# Mutating a nanobody against a YjdM C-terminal domain protein

The target was Protein YjdM C-terminal domain-containing protein.

Target sequence: MSEEYVYDEATGEWVPAGEVSAATPASDGMEVRDSVGNLLADGDAVTLIKDLKVKGTSQTLKRGTAIKSIRLTGDPQEIDCRFDGIKGLVLRAEFVKKR

Starting nanobody, numbered sequentially along the chain: QVQLQESGGGLVAAGGSLRLSCAASGNIFRIRGMGWYRQAPGKERELVASITSKGYIKYADSVKGRFTISRDNAKNTVYLAMASLKPEDTAVYYCAAYIYLGDYDPGTAYLKKYYWGQGTQVTVSS

The structures and binding outcomes here were all computed, with no experimental measurements behind them.

Candidate 1. S53N, Y100K and K112G on the binder sent predicted binding far below the baseline, the starting nanobody. In CDR3, Tyr100 had hydrogen-bonded to target Glu78 and Lys112 had formed a salt bridge with target Asp80, both resting against the target's Val90. Ser53, in CDR2, had only grazed the surface. The mutant could not be placed reliably, so there were no new contacts to inspect, and this candidate alone could not apportion the blame.

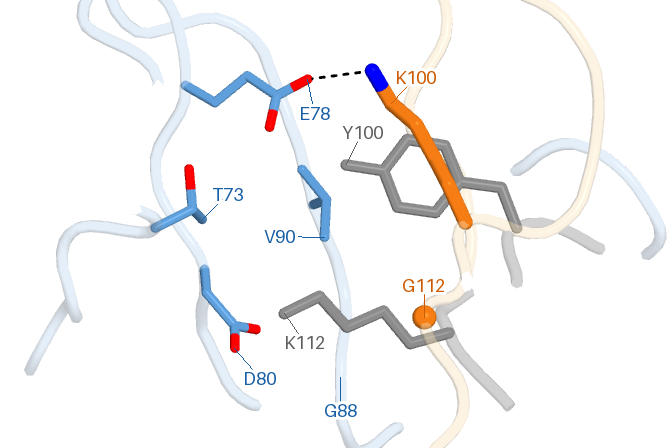
K112G and Y100K near target Glu78, Asp80 and Val90, with old side chains in gray, new ones in orange and target residues in blue. In every panel, a dashed line is a polar contact in that particular model; the text follows the consensus of the predictions, so the two can differ.

Candidate 2. For the Y56L variant, the computed strength of binding shrank sharply. Tyr56, in CDR2, had lain across the target's loop residues Met30, Gly74, Asp75 and Pro76, whereas leucine gave no trustworthy binding geometry. Hydrophobicity alone was apparently not enough, perhaps because a flat ring covered this glycine- and proline-containing loop better than a branched chain could.

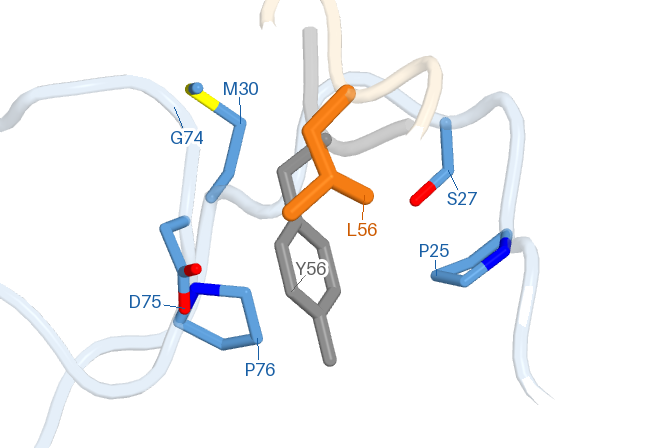
Y56L with target Met30, Gly74, Asp75 and Pro76.

Candidate 3. With G55N, G102L and T108I, binding was expected to be weaker than the baseline's. Asn55 in CDR2 made hydrogen bonds that glycine had not, to target Glu9 and the backbone of Thr24 and Ser27. In CDR3, Leu102 leaned on target Lys55 and Gly56, and Ile108 reached target Lys55 as well as Lys53. Meanwhile, binder Lys54 lost its salt bridge to target Asp75. That loss, or the cost of replacing flexible glycines, may have outweighed the added contacts.

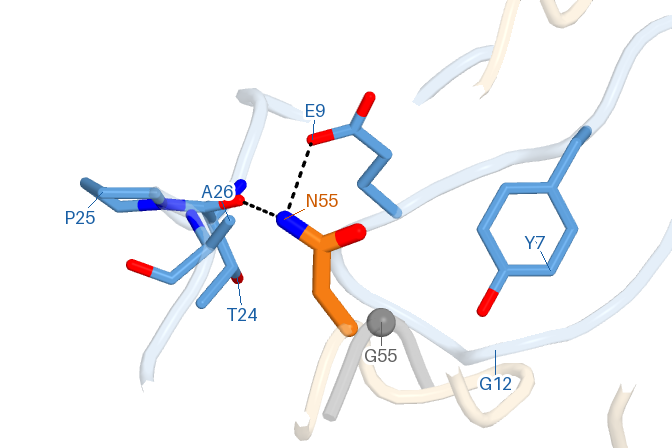
G55N with target Glu9, Thr24 and Ala26.

Candidate 4. L101I on the binder left predicted binding about level with the baseline. Both isomers merely brushed target Lys55 from this CDR3 position, so moving the branch point probably had little to disturb. The mutation was not kept.

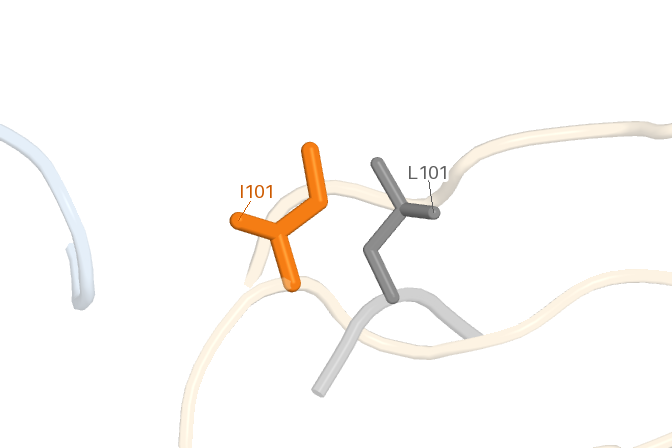
L101I, with no target residue near enough to be drawn.

Candidate 5. For K112G alone, modelled binding strength fell steeply. Besides its salt bridge to target Asp80, Lys112 had lain along target Gly88 and Val90 and shared a backbone hydrogen bond with Gly88. Glycine removed both the charge and the aliphatic stem, probably loosening the backbone too, and no convincing complex emerged. This mutation was therefore enough to account for a loss like that of candidate 1, though that did not clear its companions there.

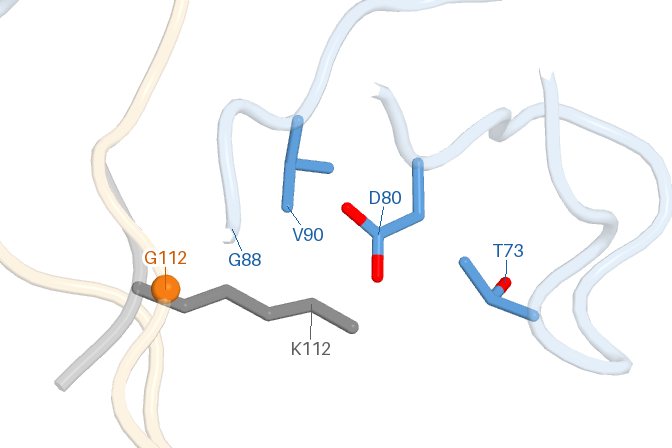
K112G with target Asp80, Gly88 and Val90.

Candidate 6. With K58Y, G107M and K112M, expected binding was far weaker than the baseline's. Lys58 in CDR2 had paired with target Asp42 and hydrogen-bonded to the backbone of target Leu72, while Gly107 in CDR3 had sat lightly by target Lys50, Leu52 and Phe95. The mutant's placement was too uncertain to interpret. Removing the positive partners of both Asp42 and Asp80 on the target was a plausible cause, although the bulk of binder Met107 could have contributed.

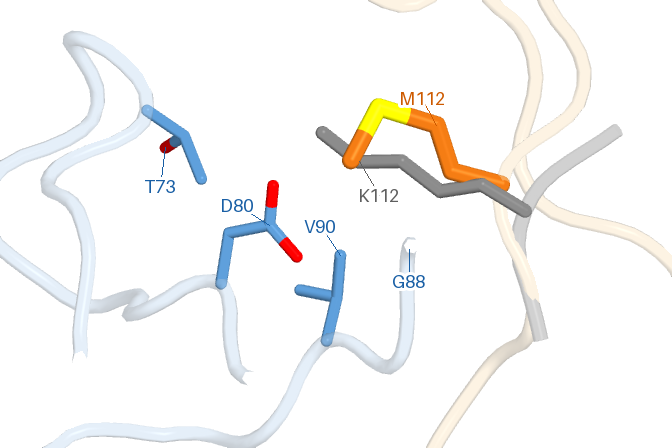
K112M with target Thr73, Asp80, Gly88 and Val90.

Candidate 7. L101R on the binder kept computed binding roughly flat against the baseline. Like leucine, arginine only skimmed target Lys55. Even a positive charge near that lysine carried no evident penalty, which suggested that the side chain could turn toward solvent. The starting nanobody remained the baseline.

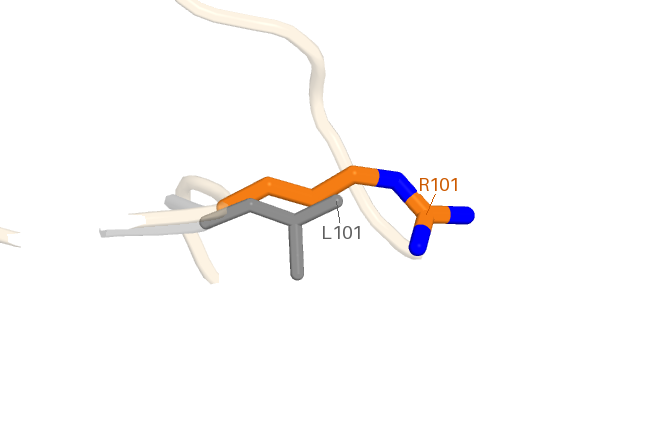
L101R, with the old binder laid onto the new pose and no target residue close enough to show.

Candidate 8. For the T108A variant, the predicted strength of binding grew. Thr108 in CDR3 had rested on target Lys53, and alanine settled against target Lys55 instead. Its neighbours gained too, with binder Ala109 reaching target Leu52 and binder Leu111 meeting target Thr57 and Ile86. Trimming a β-branched side chain seemed to let this stretch fit more closely. T108A was carried forward into the new baseline.

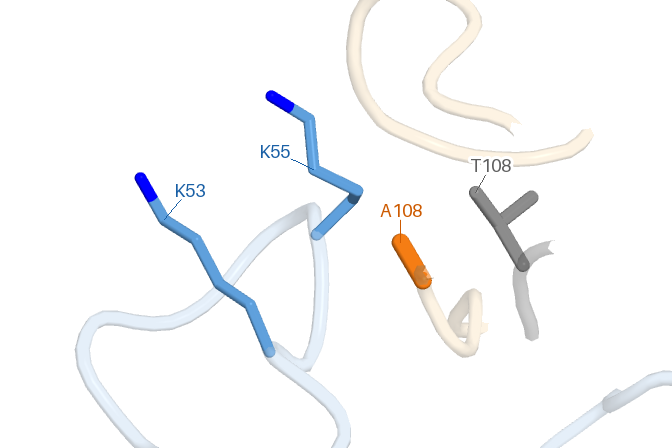
T108A with target Lys53 and Lys55.

Candidate 9. With Y56R, binding was expected to be weaker than that of the new baseline. Arginine gave up the tyrosine's contacts with target Met30, Asp75 and Pro76, and formed a salt bridge to target Asp42 and a hydrogen bond to the Leu72 backbone. Those were already partners of binder Lys58, which lost its hold on Leu72 as the pose moved. Binder Lys54 also lost its salt bridge to target Asp75. The arginine appeared to compete with a neighbour while vacating much of its own patch.

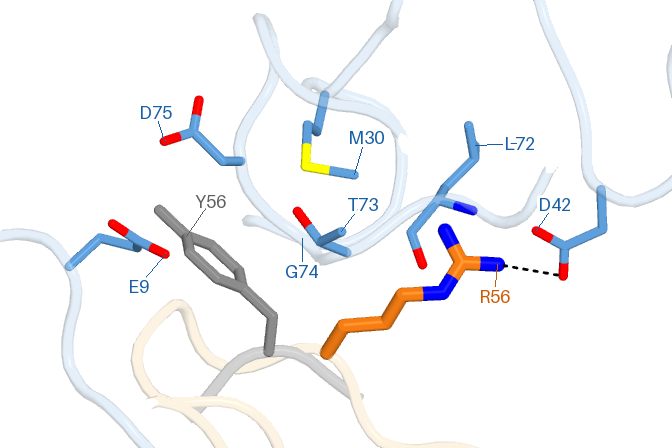
Y56R with target Met30, Asp42, Leu72, Gly74 and Asp75.

Candidate 10. L111V on the binder raised predicted binding above the baseline. Leu111 in CDR3 had touched target Val54, Thr57 and Ile86, and valine kept only Ile86. The nanobody repositioned, and its Ala109 lost contact with target Leu91. A smaller side chain may have eased the fit, but the contacts themselves did not explain the gain. L111V joined T108A in the baseline.

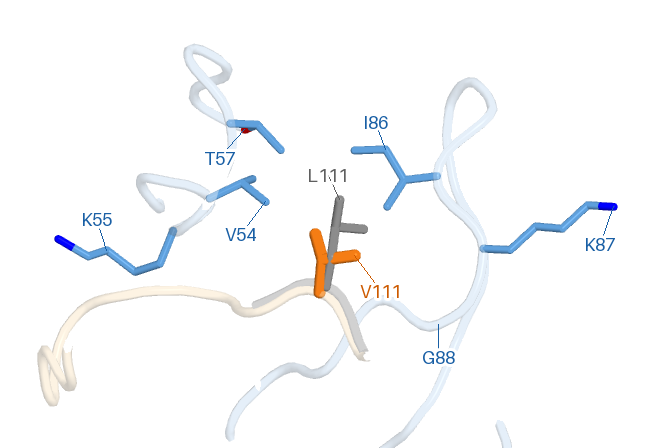
L111V with target Val54, Thr57 and Ile86, the old binder superimposed on the new pose.

Candidate 11. For the Y56I variant, computed binding strength dropped a long way. Isoleucine held on to target Met30 and Gly74 but missed Asp75 and Pro76. In the altered pose, binder Lys58 also lost its salt bridge to target Asp42 and its contact with Thr73. The tyrosine thus seemed to help position the surrounding CDR2 as well as cover its own site.

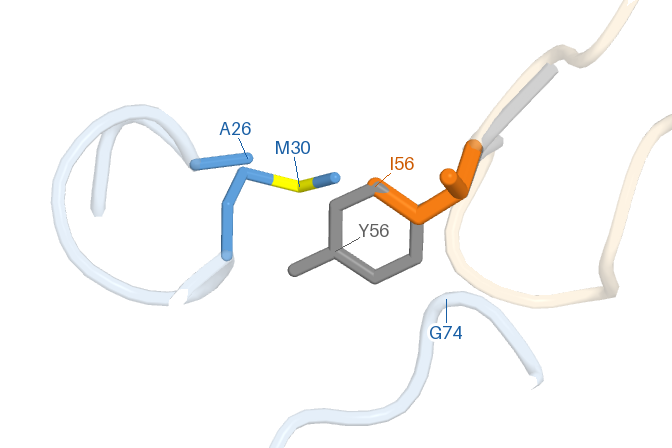
Y56I with target Ala26, Met30 and Gly74, the old binder laid onto the new pose.

Candidate 12. With Y59L, G107Y and K112P, binding was expected to be much weaker than the baseline's. Pro112 still touched target Gly88 but lost the backbone hydrogen bond to it, along with the Asp80 salt bridge and the Val90 contact. Binder Leu59 gave up the tyrosine's faint contact with target Asp28, while binder Tyr107 settled against target Phe95. Proline, with neither a charge nor a backbone NH, was the likeliest culprit given candidate 5, though it was not tested alone.

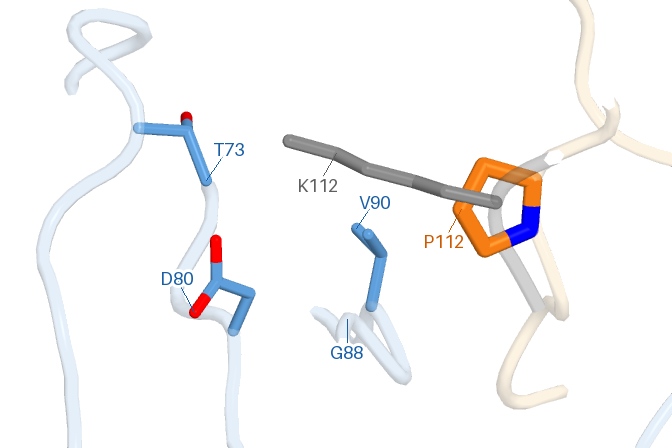
K112P with target Asp80, Gly88 and Val90.

Candidate 13. K58Y by itself brought predicted binding down from the baseline. The nanobody shifted, and the tyrosine hydrogen-bonded to target Asp42 and Arg71 while lying against Leu72 and Thr73. Gone were the lysine's salt bridge to Asp42 and its bond to the Leu72 backbone. Neutral hydrogen bonds were apparently a poorer match for this acidic site than a full positive charge.

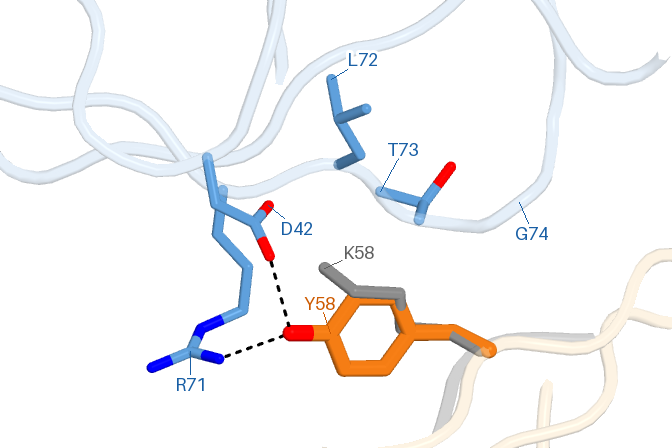
K58Y with target Asp42, Arg71, Leu72 and Thr73, the old binder overlaid on the new pose.

Candidate 14. For the L101F variant, the modelled strength of binding shrank. Leucine had been in marginal contact with target Lys55 and Gly56, and phenylalanine pressed more firmly on Gly56. That change offered no clear reason for the loss. Since isoleucine and arginine had been tolerated on the starting nanobody, the rigid ring may simply have been harder to accommodate.

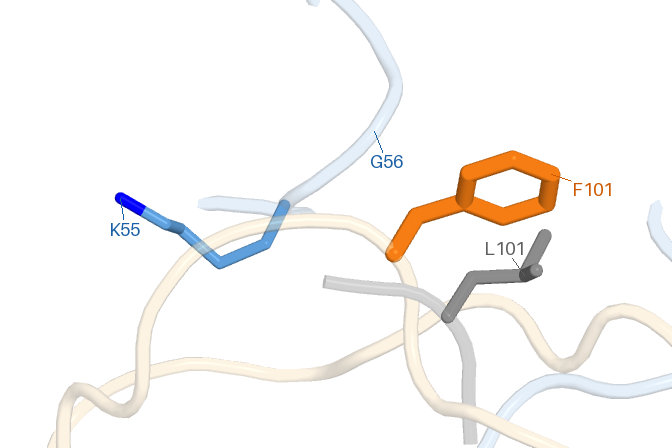
L101F with target Lys55 and Gly56.

Candidate 15. With S50V, expected binding was weaker than the baseline's. Serine and valine alike only grazed target Thr73, so the direct contacts left the result unexplained. The pose did move, and the bulkier, nonpolar side chain at the base of CDR2 may have acted indirectly on how the loops sat.

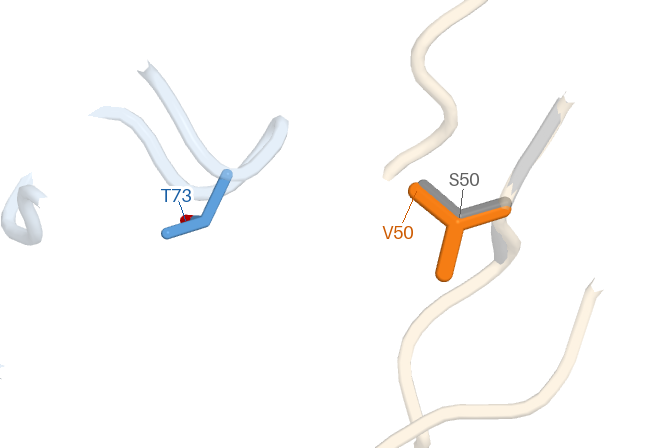
S50V with target Thr73, the old binder superimposed on the new pose.

Candidate 16. Y56N, Y100L and D103S on the binder lowered computed binding relative to the baseline. Asn56 kept target Gly74 and Asp75 but lost Met30 and Pro76. Leu100 stayed against target Val90 but had no hydroxyl to offer Glu78. In return, target Lys55 gained hydrogen bonds to binder Ser103 and the backbone of binder Val111. These gains may have softened the loss of the tyrosines, but the effects could not be separated.

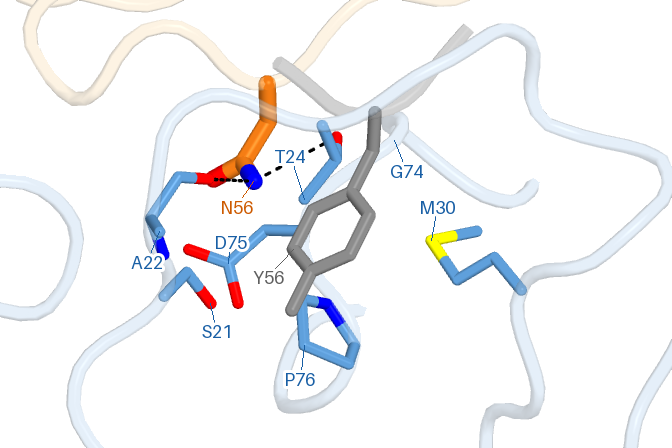
Y56N with target Met30, Gly74, Asp75 and Pro76.

Candidate 17. For the variant with F29S, G107Y and Y110H, predicted binding strength grew. His110 in CDR3 preserved the tyrosine's contact with target Lys55 and its backbone hydrogen bond to target Val90. Binder Tyr107, like the glycine before it, only skimmed target Lys50, Leu52 and Phe95. Ser29 in CDR1 dropped a faint contact with target Val6, and binder Tyr100 lost its packing against target Glu78 while keeping the hydrogen bond. Nothing here accounted for the improvement or singled out one mutation. All three entered the baseline.

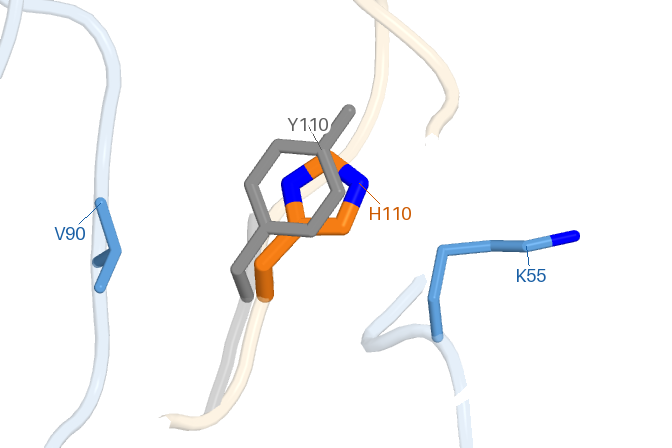
Y110H with target Lys55 and Val90.

Candidate 18. With L101I, Y104R and A109T, binding was expected to be far weaker than the updated baseline's. Thr109 retained alanine's backbone hydrogen bonds to target Lys53 and Lys55, but exchanged target Leu52 for Leu91 as the nanobody moved. Binder Arg104 lost the tyrosine's light contacts with target Glu78 and Arg92, and binder Ile101 leaned on target Gly56. L101I had been neutral earlier, so suspicion fell on crowding by the threonine or on the new positive charge, with neither isolated.

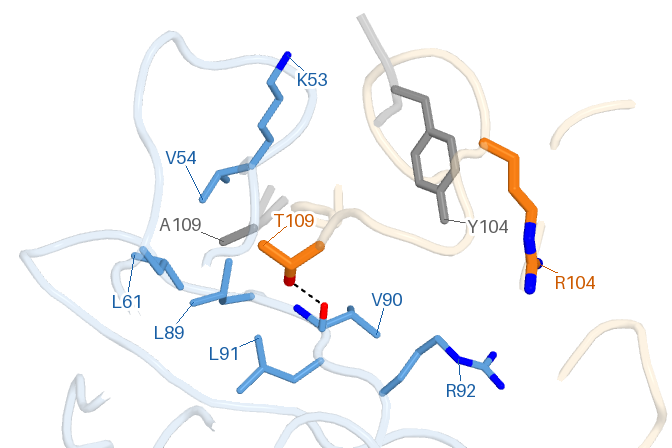
A109T and Y104R with target Lys53, Val54, Leu91 and Arg92.

Candidate 19. Y56M on the binder took predicted binding below the baseline. Methionine followed the target loop along Gly74, Asp75 and Pro76 but missed Met30, and in the adjusted pose binder Tyr59 came away from target Asp28. Like the other replacements that could be placed, it covered only part of the tyrosine's footprint, consistent with a need for the broad ring.

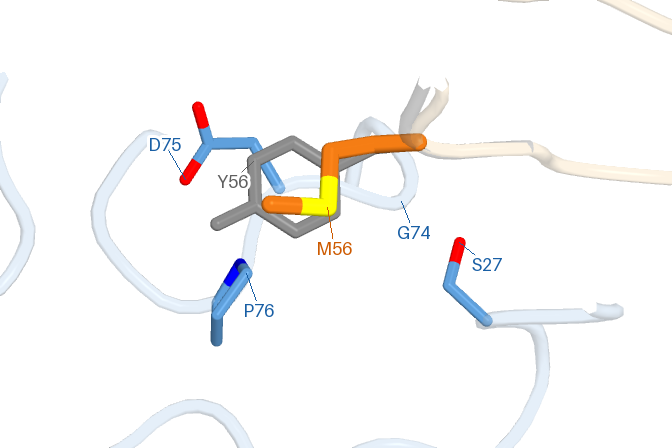
Y56M with target Gly74, Asp75 and Pro76, the old binder laid onto the new pose.

The best design overall was candidate 17, which carried F29S, G107Y, T108A, Y110H and L111V. Its interface was modelled with confidence, and it was predicted to bind far better than the starting nanobody.

Final sequence: QVQLQESGGGLVAAGGSLRLSCAASGNISRIRGMGWYRQAPGKERELVASITSKGYIKYADSVKGRFTISRDNAKNTVYLAMASLKPEDTAVYYCAAYIYLGDYDPYAAHVKKYYWGQGTQVTVSS

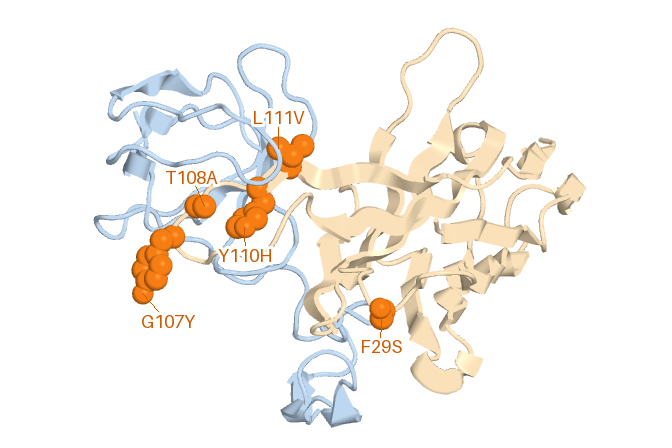
The whole final complex, with the target in pale blue, the binder in pale orange and the side chains that differ from the start as orange spheres.

Taken together, the predictions favored a binder anchored by lysines and tyrosines in CDR2 and CDR3. The clearest preferences were for the ring of Tyr56 across target Met30 and the Gly74 to Pro76 loop, the charge of Lys58 opposite target Asp42, and Lys112 reaching past target Gly88 and Val90 to Asp80. Binder Tyr100 supplied a hydrogen bond to target Glu78, although it was never mutated alone.

In CDR3, where binder residues 109, 110 and 112 paired their backbones with the target's, the predictions favored compact side chains alongside those bonds: alanine at 108, valine at 111 and, less certainly, alanine at 109. Binder Ser29, Tyr107 and His110 were supported only as a set, and position 101 accepted leucine, isoleucine or arginine. The changes to avoid were replacing Tyr56, removing either anchoring lysine, and introducing valine at 50 or phenylalanine at 101. Extra contacts were no guarantee of better predicted binding, especially when they came at the expense of an existing salt bridge.